# Designing an antibody against an S1 domain

An arginine reached by both antibody chains marks this site on the S1 motif domain of polyribonucleotide nucleotidyltransferase from Orientia tsutsugamushi. All structures and binding effects here are computed, not measured.

Target sequence: GDIFDGEVVKVIESGAFIKYVTGRDGFVHISEINDTHIKDINAHVKLGDKVKVKIIGIDHKNRVKLTLR

Starting antibody Fv: VH: QVQLVESGGGVVRPGRSLRLSCAASGFTVNDYVINWVRQAPGKGLEWVAYIVPGDDRKYYRDSVKGRFTISRDDSKNTLYLQMNSLRTEDTAVYYCARFLPDFGTDDSSLADSHVWGLGTTVTVSS VL: DIVMTQSPLSLSVTPGEPASISCRSSQSLLDLDGFSYVDWYLQKPGHSPQLLIYLTLDRFSGVPDRFSGSGSGTEYTLKISRVEAEDVGVYYCMQDGDYYLTFGQGTKLEIK

Here is the predicted structure of the unmutated complex.
């Protein structure tokens, strides 16, 4: 539930990769960027953006899922 | 540059054992899920096993459970696939591969790195 | 295990024409967080597979924009807007959202 300071390191159509601690990236799905239905991620998130993120899940392969909400 | 190199394939009789190696360079093997995938001659791709980075959880396709063991040696930056009680249906090219999306590095070029090795051939025949 | 069923298993396409390959999963691949971990690979003759699309719709670096992916739930599609000679090979879908990964059977694409 902790909030992390992160940086957008890659943007793809389905979401963004965020470096949120040294040595760790997580992924924010496009549906987790805000409370609206986003059609174009590039209108909302850019490479290099400084963001605040929360961990919403870690899967069985230790892949970290993040939210910007 | 990221690379995976398989070795240890060969021709063996049914019931024998082989150990495959998957040597990684350009990244730390224990930071990522690395999969073994195989392809029998003229057939499709078939996932075999992976080991979870940072812990000891291992997952195998049902047909190899109890016969194959995946492991990693962090000092050599290498994965292994120990294959016991080999059967003719295990005949295949064996690849190791790192799939996307791939989390857990602070180098963004490595977060987008998709890597397959060139494969090593295992032939099980009497 | 989640079964991935491709159709067609074979395609013969005139250069410059579109192609479409579908993949059906035996259960929904859409997780509660909105992820569908579906990849598309091309294996050219004599080569290791190469990634085209991951996360259902995202093109891997260097993949031409004539390749696109779509789908949700149990139905997933790879489209090639204009087939070129270099596109010959076997296409595989793969799911990576379960404990066990599974590939489709493959679709062989040939030039007519």
């Amino acid at each position: 539930g902790d909030i992390f300071d992160g940086e957008v390191v890659k943007v793809i159509e389905s979401g963004a990769f965020i470096k949120y601690v040294t040595g760790r990236d997580g992924f924010v799905h496009i549906s987790e960027i805000n409370d609206t239905h986003i059609k174009d991620i590039n209108a909302h998130v850019k490479l290099g953006d400084k963001v605040k993120v929360k961990i919403i899940g870690i899967d069985h392969k230790n892949r970290v899922k993040l939210t910007l909400r | 540059q990221v690379q995976l190199v398989e070795s240890g394939g060969g021709v063996v009789r049914p019931g024998r054992s082989l150990r495959l190696s998957c040597a990684a360079s350009g990244f730390t093997v224990n930071d990522y899920v690395i999969n073994w995938v195989r392809q029998a001659p003229g057939k499709g791709l078939e996932w075999v096993a992976y080991i979870v980075p940072g812990d000891d959880r291992k997952y195998y396709r049902d047909s190899v459970k109890g016969r194959f063991t995946i492991s990693r040696d962090d000092s050599k930056n290498t994965l292994y696939l120990q294959m016991n009680s080999l059967r003719t249906e295990d005949t295949a090219v064996y690849y190791c591969a790192r799939f996307l999306p791939d989390f857990g590095t602070d180098d963004s070029s490595l977060a987008d790195s998709h890597v397959w090795g060139l494969g090593t051939t295992v032939t099980v025949s009497s | 295990d989640i079964v991935m069923t491709q159709s067609p298993l074979s395609l013969s396409v005139t250069p410059g024409e579109p192609a479409s390959i579908s993949c059906r999963s035996s259960q929904s691949l859409l997780d509660l967080d909105g992820f569908s971990y579906v990849d598309w690979y091309l294996q050219k003759p004599g080569h290791s597979p190469q990634l085209l699309i991951y996360l259902t719709l995202d093109r891997f670096s260097g993949v031409p924009d004539r390749f696109s992916g779509s789908g949700s739930g149990t139905e997933y599609t790879l489209k090639i807007s204009r087939v070129e000679a270099e596109d010959v090979g076997v296409y595989y879908c793969m799911q990576d959202g379960d404990y066990y990964l599974t590939f489709g059977q493959g679709t062989k694409l040939e030039i007519k």

HC and LC mark the antibody's heavy and light chains, each numbered sequentially; residues without a chain label belong to the target. Each round mutates the template, the best design so far.

## Round 1

LC Tyr54 rests on Ile12, and LC Leu55 on Phe27. Do LC tyrosine 54 to asparagine and LC leucine 55 to valine make a weaker binder? Yes, weaker in the prediction. No reliable pose emerges, so contacts cannot explain why.

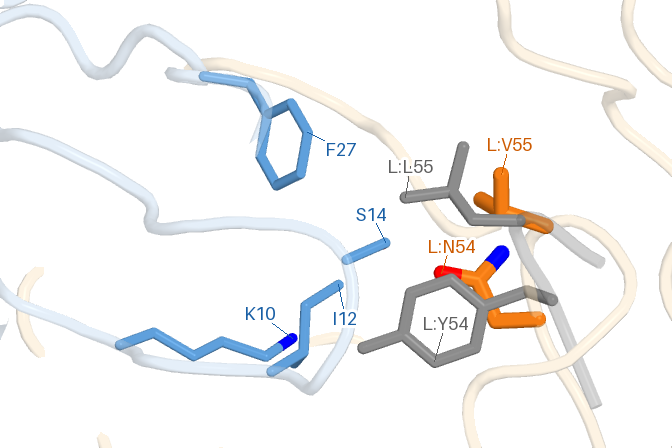
LC tyrosine 54 to asparagine and LC leucine 55 to valine (old gray, new orange), with target Ile12 and Phe27 in blue. Each close-up shows one of several predicted models, with close polar atoms joined by dashes; the description keeps to bonds found in a majority of the models.

## Round 2

LC Phe35 touches Phe27, His29 and Lys65; LC Asp96 forms salt bridges with Lys61 and Arg63. Is LC phenylalanine 35 to leucine with LC aspartate 96 to arginine worth synthesizing for tighter binding? No, it is predicted to bind worse. Leucine misses Lys65, and arginine replaces both bridges with likely repulsion from Arg63.

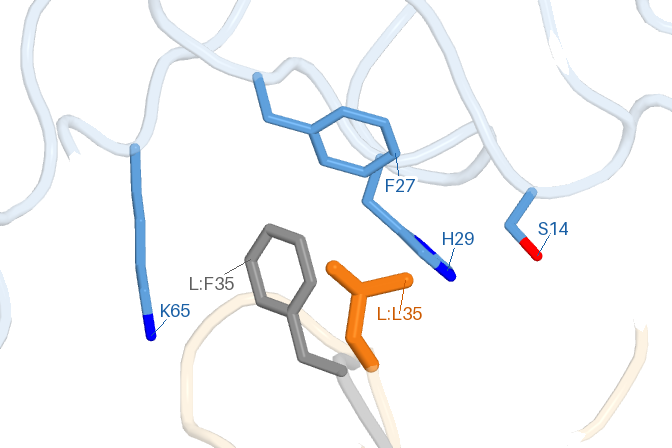
LC phenylalanine 35 to leucine, with Phe27, His29 and Lys65.

## Round 3

LC Asp33 touches Ile56 and pairs with Lys65, which LC Phe35 also contacts. Is binding lost with LC aspartate 33 to lysine and LC phenylalanine 35 to leucine? Yes, predicted binding declines. Both positions lose Lys65, and LC Gly34 loses its hydrogen bond to His29. Like charges, leucine's shape or both may be responsible.

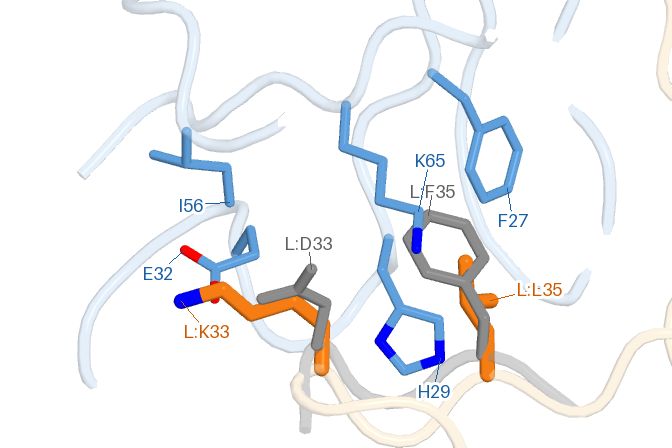
LC aspartate 33 to lysine and LC phenylalanine 35 to leucine, with His29, Ile56 and Lys65.

## Round 4

The backbone of HC Pro53 hydrogen-bonds to Asn62, and LC Tyr99 lies against His60. Do HC proline 53 to tyrosine and LC tyrosine 99 to proline strengthen or weaken binding? They are predicted to strengthen it, and both enter the template. Proline keeps the His60 contact, while tyrosine adds packing and another hydrogen bond at Asn62, plausibly securing that end of the site.

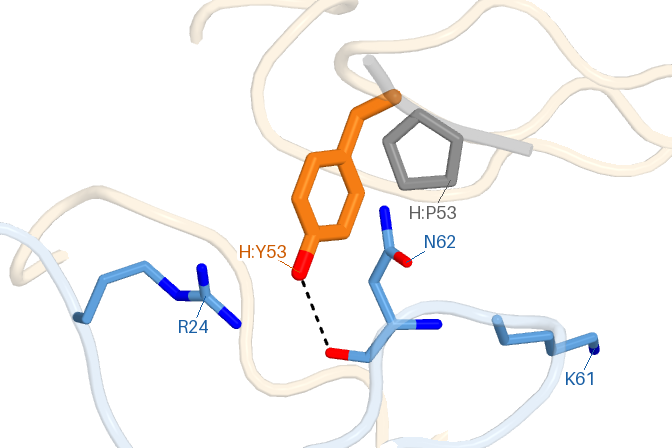
HC proline 53 to tyrosine, with Arg24, Lys61 and Asn62.

## Round 5

LC Tyr37 leans on Arg63, and LC Asp96 pairs with Lys61 and Arg63. Do LC tyrosine 37 to phenylalanine and LC aspartate 96 to serine weaken or strengthen binding? They greatly weaken predicted binding. The pose shifts, and although phenylalanine still meets Arg63, serine offers only backbone hydrogen bonds. Losing the negative charge is the likely cost.

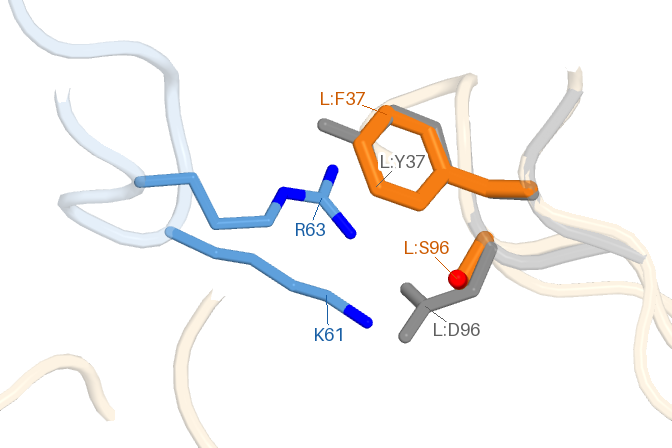
LC tyrosine 37 to phenylalanine and LC aspartate 96 to serine, with Lys61 and Arg63, the old binder overlaid on the new pose.

## Round 6

HC Tyr50 contacts Lys61, and framework residue LC Tyr54 contacts Ile12. Do HC tyrosine 50 to phenylalanine and LC tyrosine 54 to asparagine make a weaker binder? Yes, as modelled. Phenylalanine keeps Lys61, but the small, polar asparagine finds no lasting partner, suggesting that Ile12 benefits from hydrophobic cover.

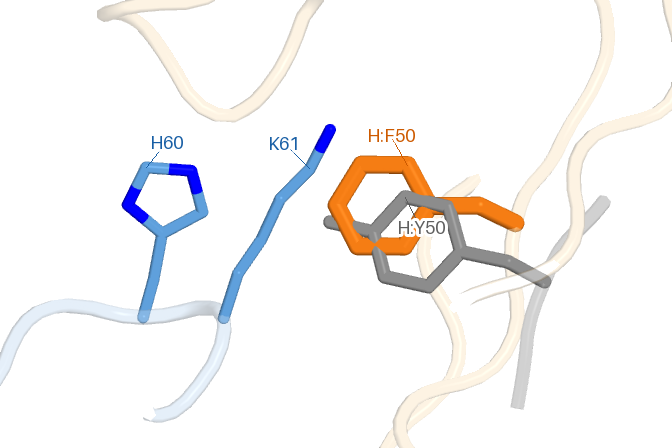
HC tyrosine 50 to phenylalanine, with His60 and Lys61.

## Round 7

In CDR-H3, HC Gly104 grazes Gly23 and Asp25, while HC Ser108 has no stable contact. Is HC glycine 104 to lysine with HC serine 108 to tyrosine worth making? Probably not; predicted binding looks unchanged. Lysine only brushes Gly23 and tyrosine finds no steady partner, so the extra bulk apparently goes unused.

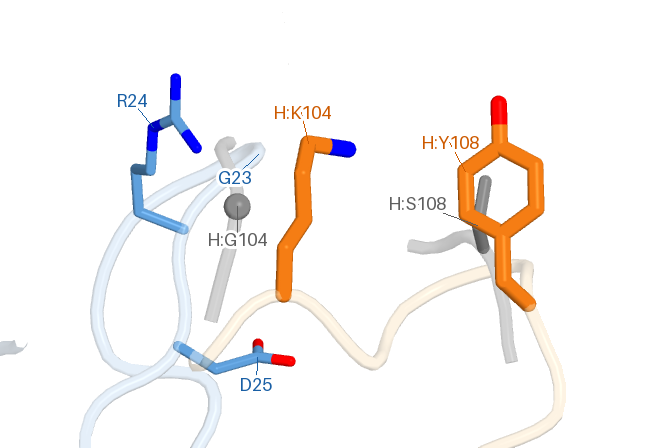
HC glycine 104 to lysine and HC serine 108 to tyrosine, with Gly23, Arg24 and Asp25.

## Round 8

HC Asn35 skims Lys61; LC Phe35 touches Phe27, His29 and Lys65. Is binding lost with HC asparagine 35 to glycine and LC phenylalanine 35 to tryptophan? Yes, computed binding declines. Tryptophan keeps the same partners and glycine gives up only a marginal one, so the contacts leave this unexplained.

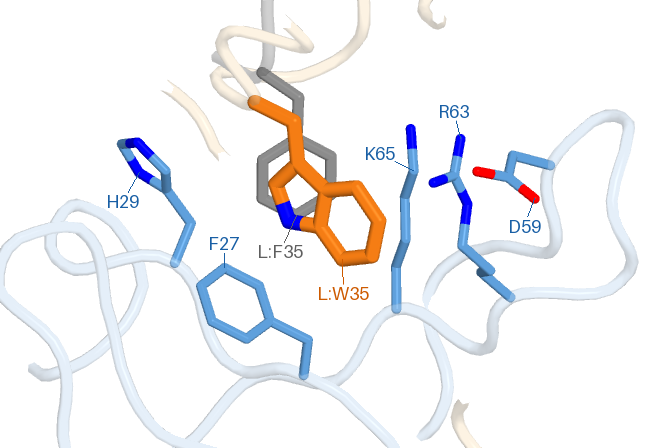
LC phenylalanine 35 to tryptophan, with Phe27, His29 and Lys65.

## Round 9

HC Tyr53 hydrogen-bonds to Asn62, and LC Leu57 rests on Glu13 and Ser14. Do HC tyrosine 53 to tryptophan and LC leucine 57 to glutamine strengthen or weaken binding? Neither; predicted binding stays about the same. Tryptophan trades a hydrogen bond for packing against Arg24, while glutamine trades packing for a hydrogen bond to Ser14. The exchanges may cancel.

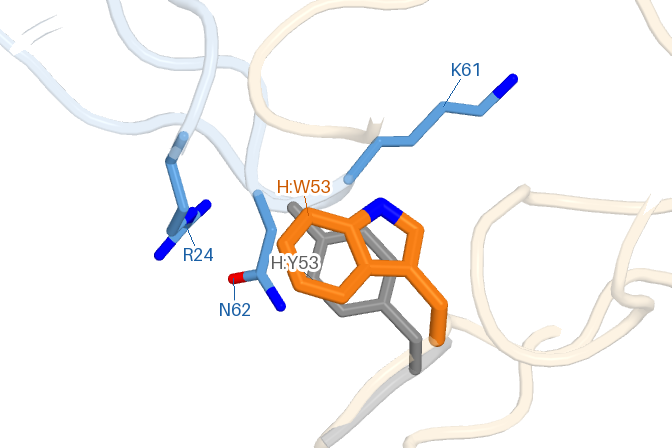
HC tyrosine 53 to tryptophan, with Arg24 and Asn62.

## Round 10

LC Tyr37 contacts Arg63, and LC Leu101 hardly reaches Lys61. Do LC tyrosine 37 to phenylalanine and LC leucine 101 to aspartate weaken or strengthen binding? They strengthen it in the model and join the template. Phenylalanine touches Lys65 as well as Arg63, and aspartate forms a salt bridge with Lys61. Both plausibly suit this basic patch, whose long side chains offer greasy stems and charged tips.

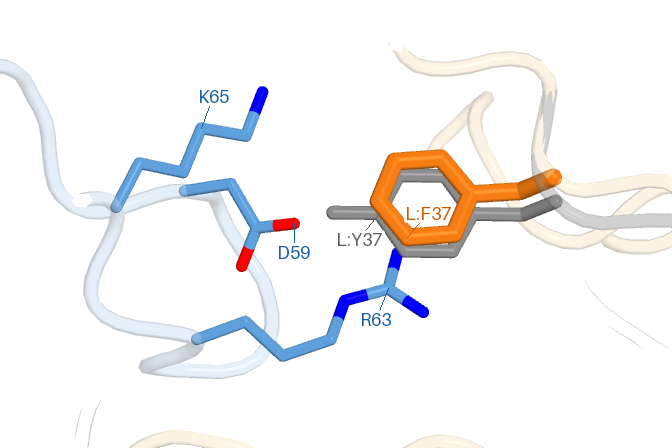
LC tyrosine 37 to phenylalanine, with Arg63 and Lys65.

## Round 11

The backbone of LC Gly34 hydrogen-bonds to His29; LC Asp96 pairs with Lys61 and Arg63. Do LC glycine 34 to leucine and LC aspartate 96 to tryptophan make a weaker binder? Yes, weaker binding is expected. Leucine meets Lys65 and tryptophan meets Arg63, but the His29 bond and both salt bridges vanish, as does the bridge from LC Asp31 to Lys65. Packing seems a poor substitute.

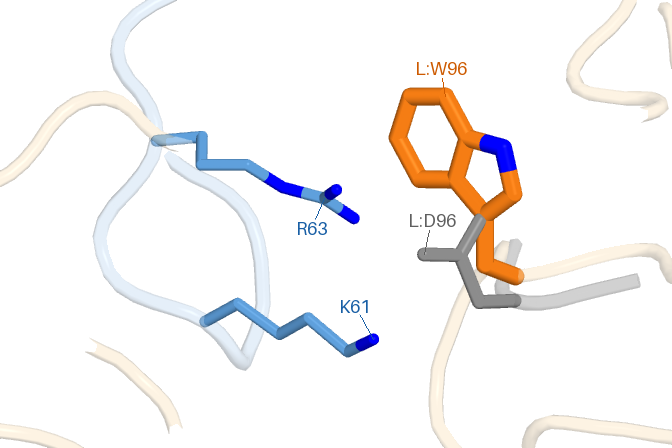
LC aspartate 96 to tryptophan, with Lys61 and Arg63.

## Round 12

LC Leu55 sits against Ser14 and Phe27, and LC Pro99 against His60. Is LC leucine 55 to isoleucine with LC proline 99 to tyrosine worth synthesizing? No, it is predicted to bind worse. Tyrosine keeps His60, but isoleucine only grazes its neighbors, perhaps because it branches nearer the backbone. LC Asp96 also loses its salt bridge to Lys61.

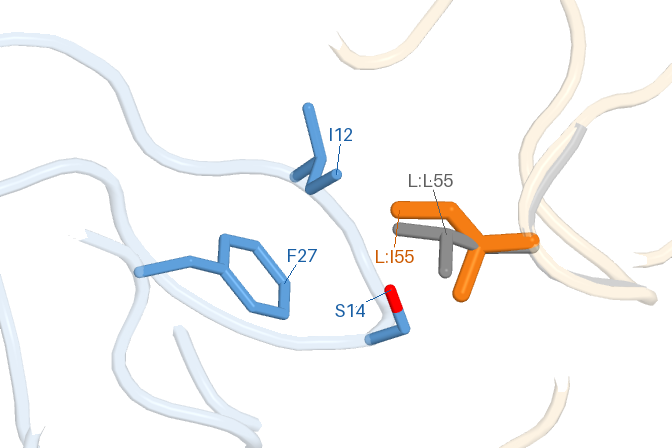
LC leucine 55 to isoleucine, with Ile12, Ser14 and Phe27.

## Round 13

In this template, HC Gly104 makes backbone hydrogen bonds to Arg24 and Asp25, and LC Phe35 touches Phe27, His29 and Lys65. Is binding lost with HC glycine 104 to asparagine and LC phenylalanine 35 to isoleucine? No, predicted binding is preserved, and the template stands. Asparagine loses those bonds, while isoleucine keeps the ring's partners, suggesting that aromaticity is dispensable there.

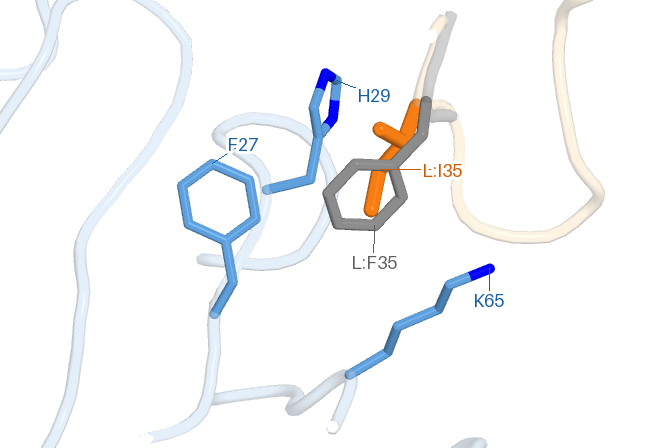
LC phenylalanine 35 to isoleucine, with Phe27, His29 and Lys65.

## Round 14

HC Tyr50 lies against Lys61, and HC Pro101 against Phe17. Do HC tyrosine 50 to asparagine and HC proline 101 to valine strengthen or weaken binding? They are predicted to weaken it. Asparagine scarcely reaches Lys61, and valine leaves Phe17 to brush Arg63. Lost packing at either position could account for this.

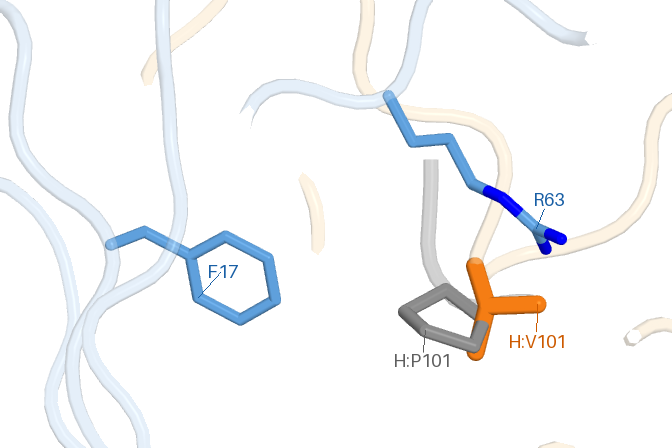
HC proline 101 to valine, with Phe17 and Arg63.

## Round 15

HC Arg57 hydrogen-bonds to His60 and Asn62, while LC Asp98 skims His60. Do HC arginine 57 to histidine and LC aspartate 98 to threonine weaken or strengthen binding? Neither; computed binding is steady. Histidine disengages, but new backbone hydrogen bonds from LC Thr98 and LC Asp96 to His60 may compensate.

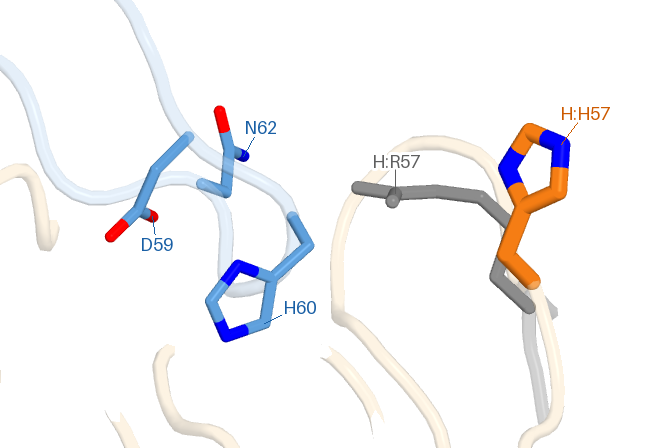
HC arginine 57 to histidine, with His60 and Asn62.

## Round 16

LC Asp33 touches Ile56 and pairs with Lys65; LC Phe35 contacts Phe27, His29 and Lys65. Do LC aspartate 33 to alanine and LC phenylalanine 35 to isoleucine make a weaker binder? No, a stronger one is predicted, and it becomes the template. Both positions keep their packing, and contacts with Asp59 and His60 appear elsewhere. The lost salt bridge may be expendable because LC Asp31 still pairs with Lys65.

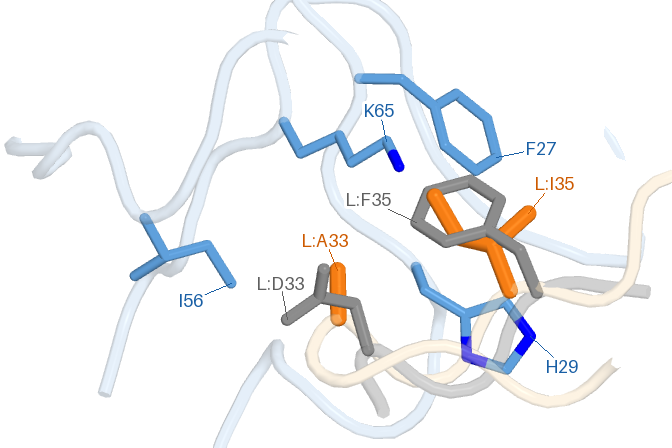
LC aspartate 33 to alanine and LC phenylalanine 35 to isoleucine, with Phe27, Ile56 and Lys65.

## Round 17

HC Tyr50 contacts Lys61, and LC Gly34 hydrogen-bonds to His29. Is HC tyrosine 50 to asparagine with LC glycine 34 to isoleucine worth making? No, predicted binding is far worse. Both new residues make only faint contact, and LC Asp31 and LC Ala33 lose Lys65. As in round 11, replacing the flexible glycine may distort CDR-L1.

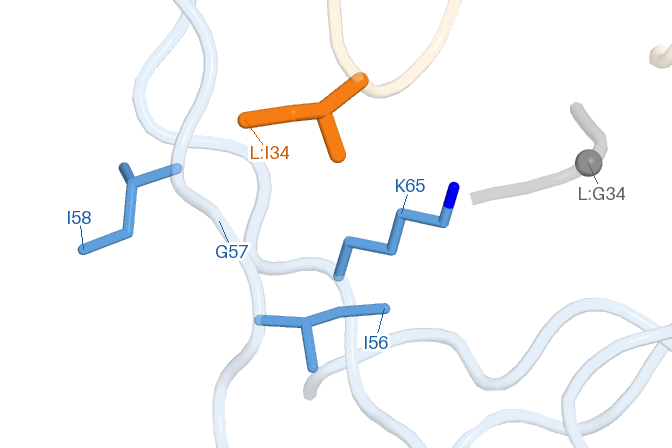
LC glycine 34 to isoleucine, with Ile56 and Lys65, the old binder overlaid on the new pose.

## What this target wants

The best design comes from round 16, with a confidently modelled interface and far better predicted binding than the start. It carries HC Tyr53 together with LC Ala33, LC Ile35, LC Phe37, LC Pro99 and LC Asp101.

Final sequence: VH: QVQLVESGGGVVRPGRSLRLSCAASGFTVNDYVINWVRQAPGKGLEWVAYIVYGDDRKYYRDSVKGRFTISRDDSKNTLYLQMNSLRTEDTAVYYCARFLPDFGTDDSSLADSHVWGLGTTVTVSS VL: DIVMTQSPLSLSVTPGEPASISCRSSQSLLDLAGISFVDWYLQKPGHSPQLLIYLTLDRFSGVPDRFSGSGSGTEYTLKISRVEAEDVGVYYCMQDGDPYDTFGQGTKLEIK

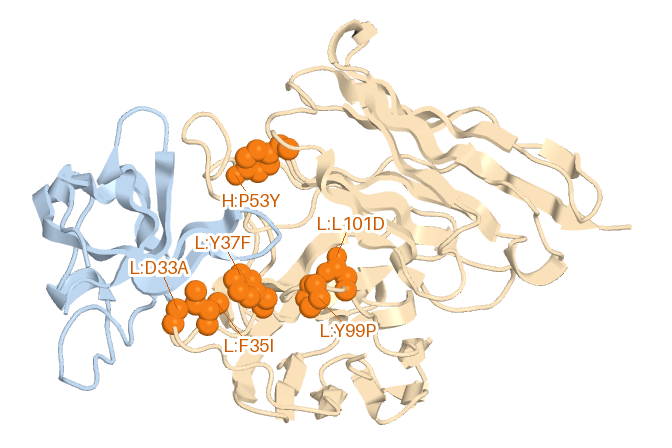
The final complex, with the target pale blue, the binder pale orange and side chains that differ from the start as orange spheres.

Because mutations come in pairs, individual preferences are inferences. The predictions favor acids facing the basic patch: LC Asp101 at Lys61, LC Asp96 at Arg63 and LC Asp31 at Lys65. Around these they favor aromatic packing from HC Tyr50, HC Tyr53 and LC Phe37, and small LC Ala33 together with branched LC Ile35.

The hydrophobic surface of Ile12, Phe17 and Phe27 appears to want close nonpolar cover, supplied by LC Tyr54, LC Leu55, HC Pro101 and the never-mutated HC Phe103.

The predictions disfavor designs that remove LC Asp96, bring positive charge to the basic patch, put bulk at LC Gly34, or shrink HC Tyr50 or LC Tyr54 to asparagine.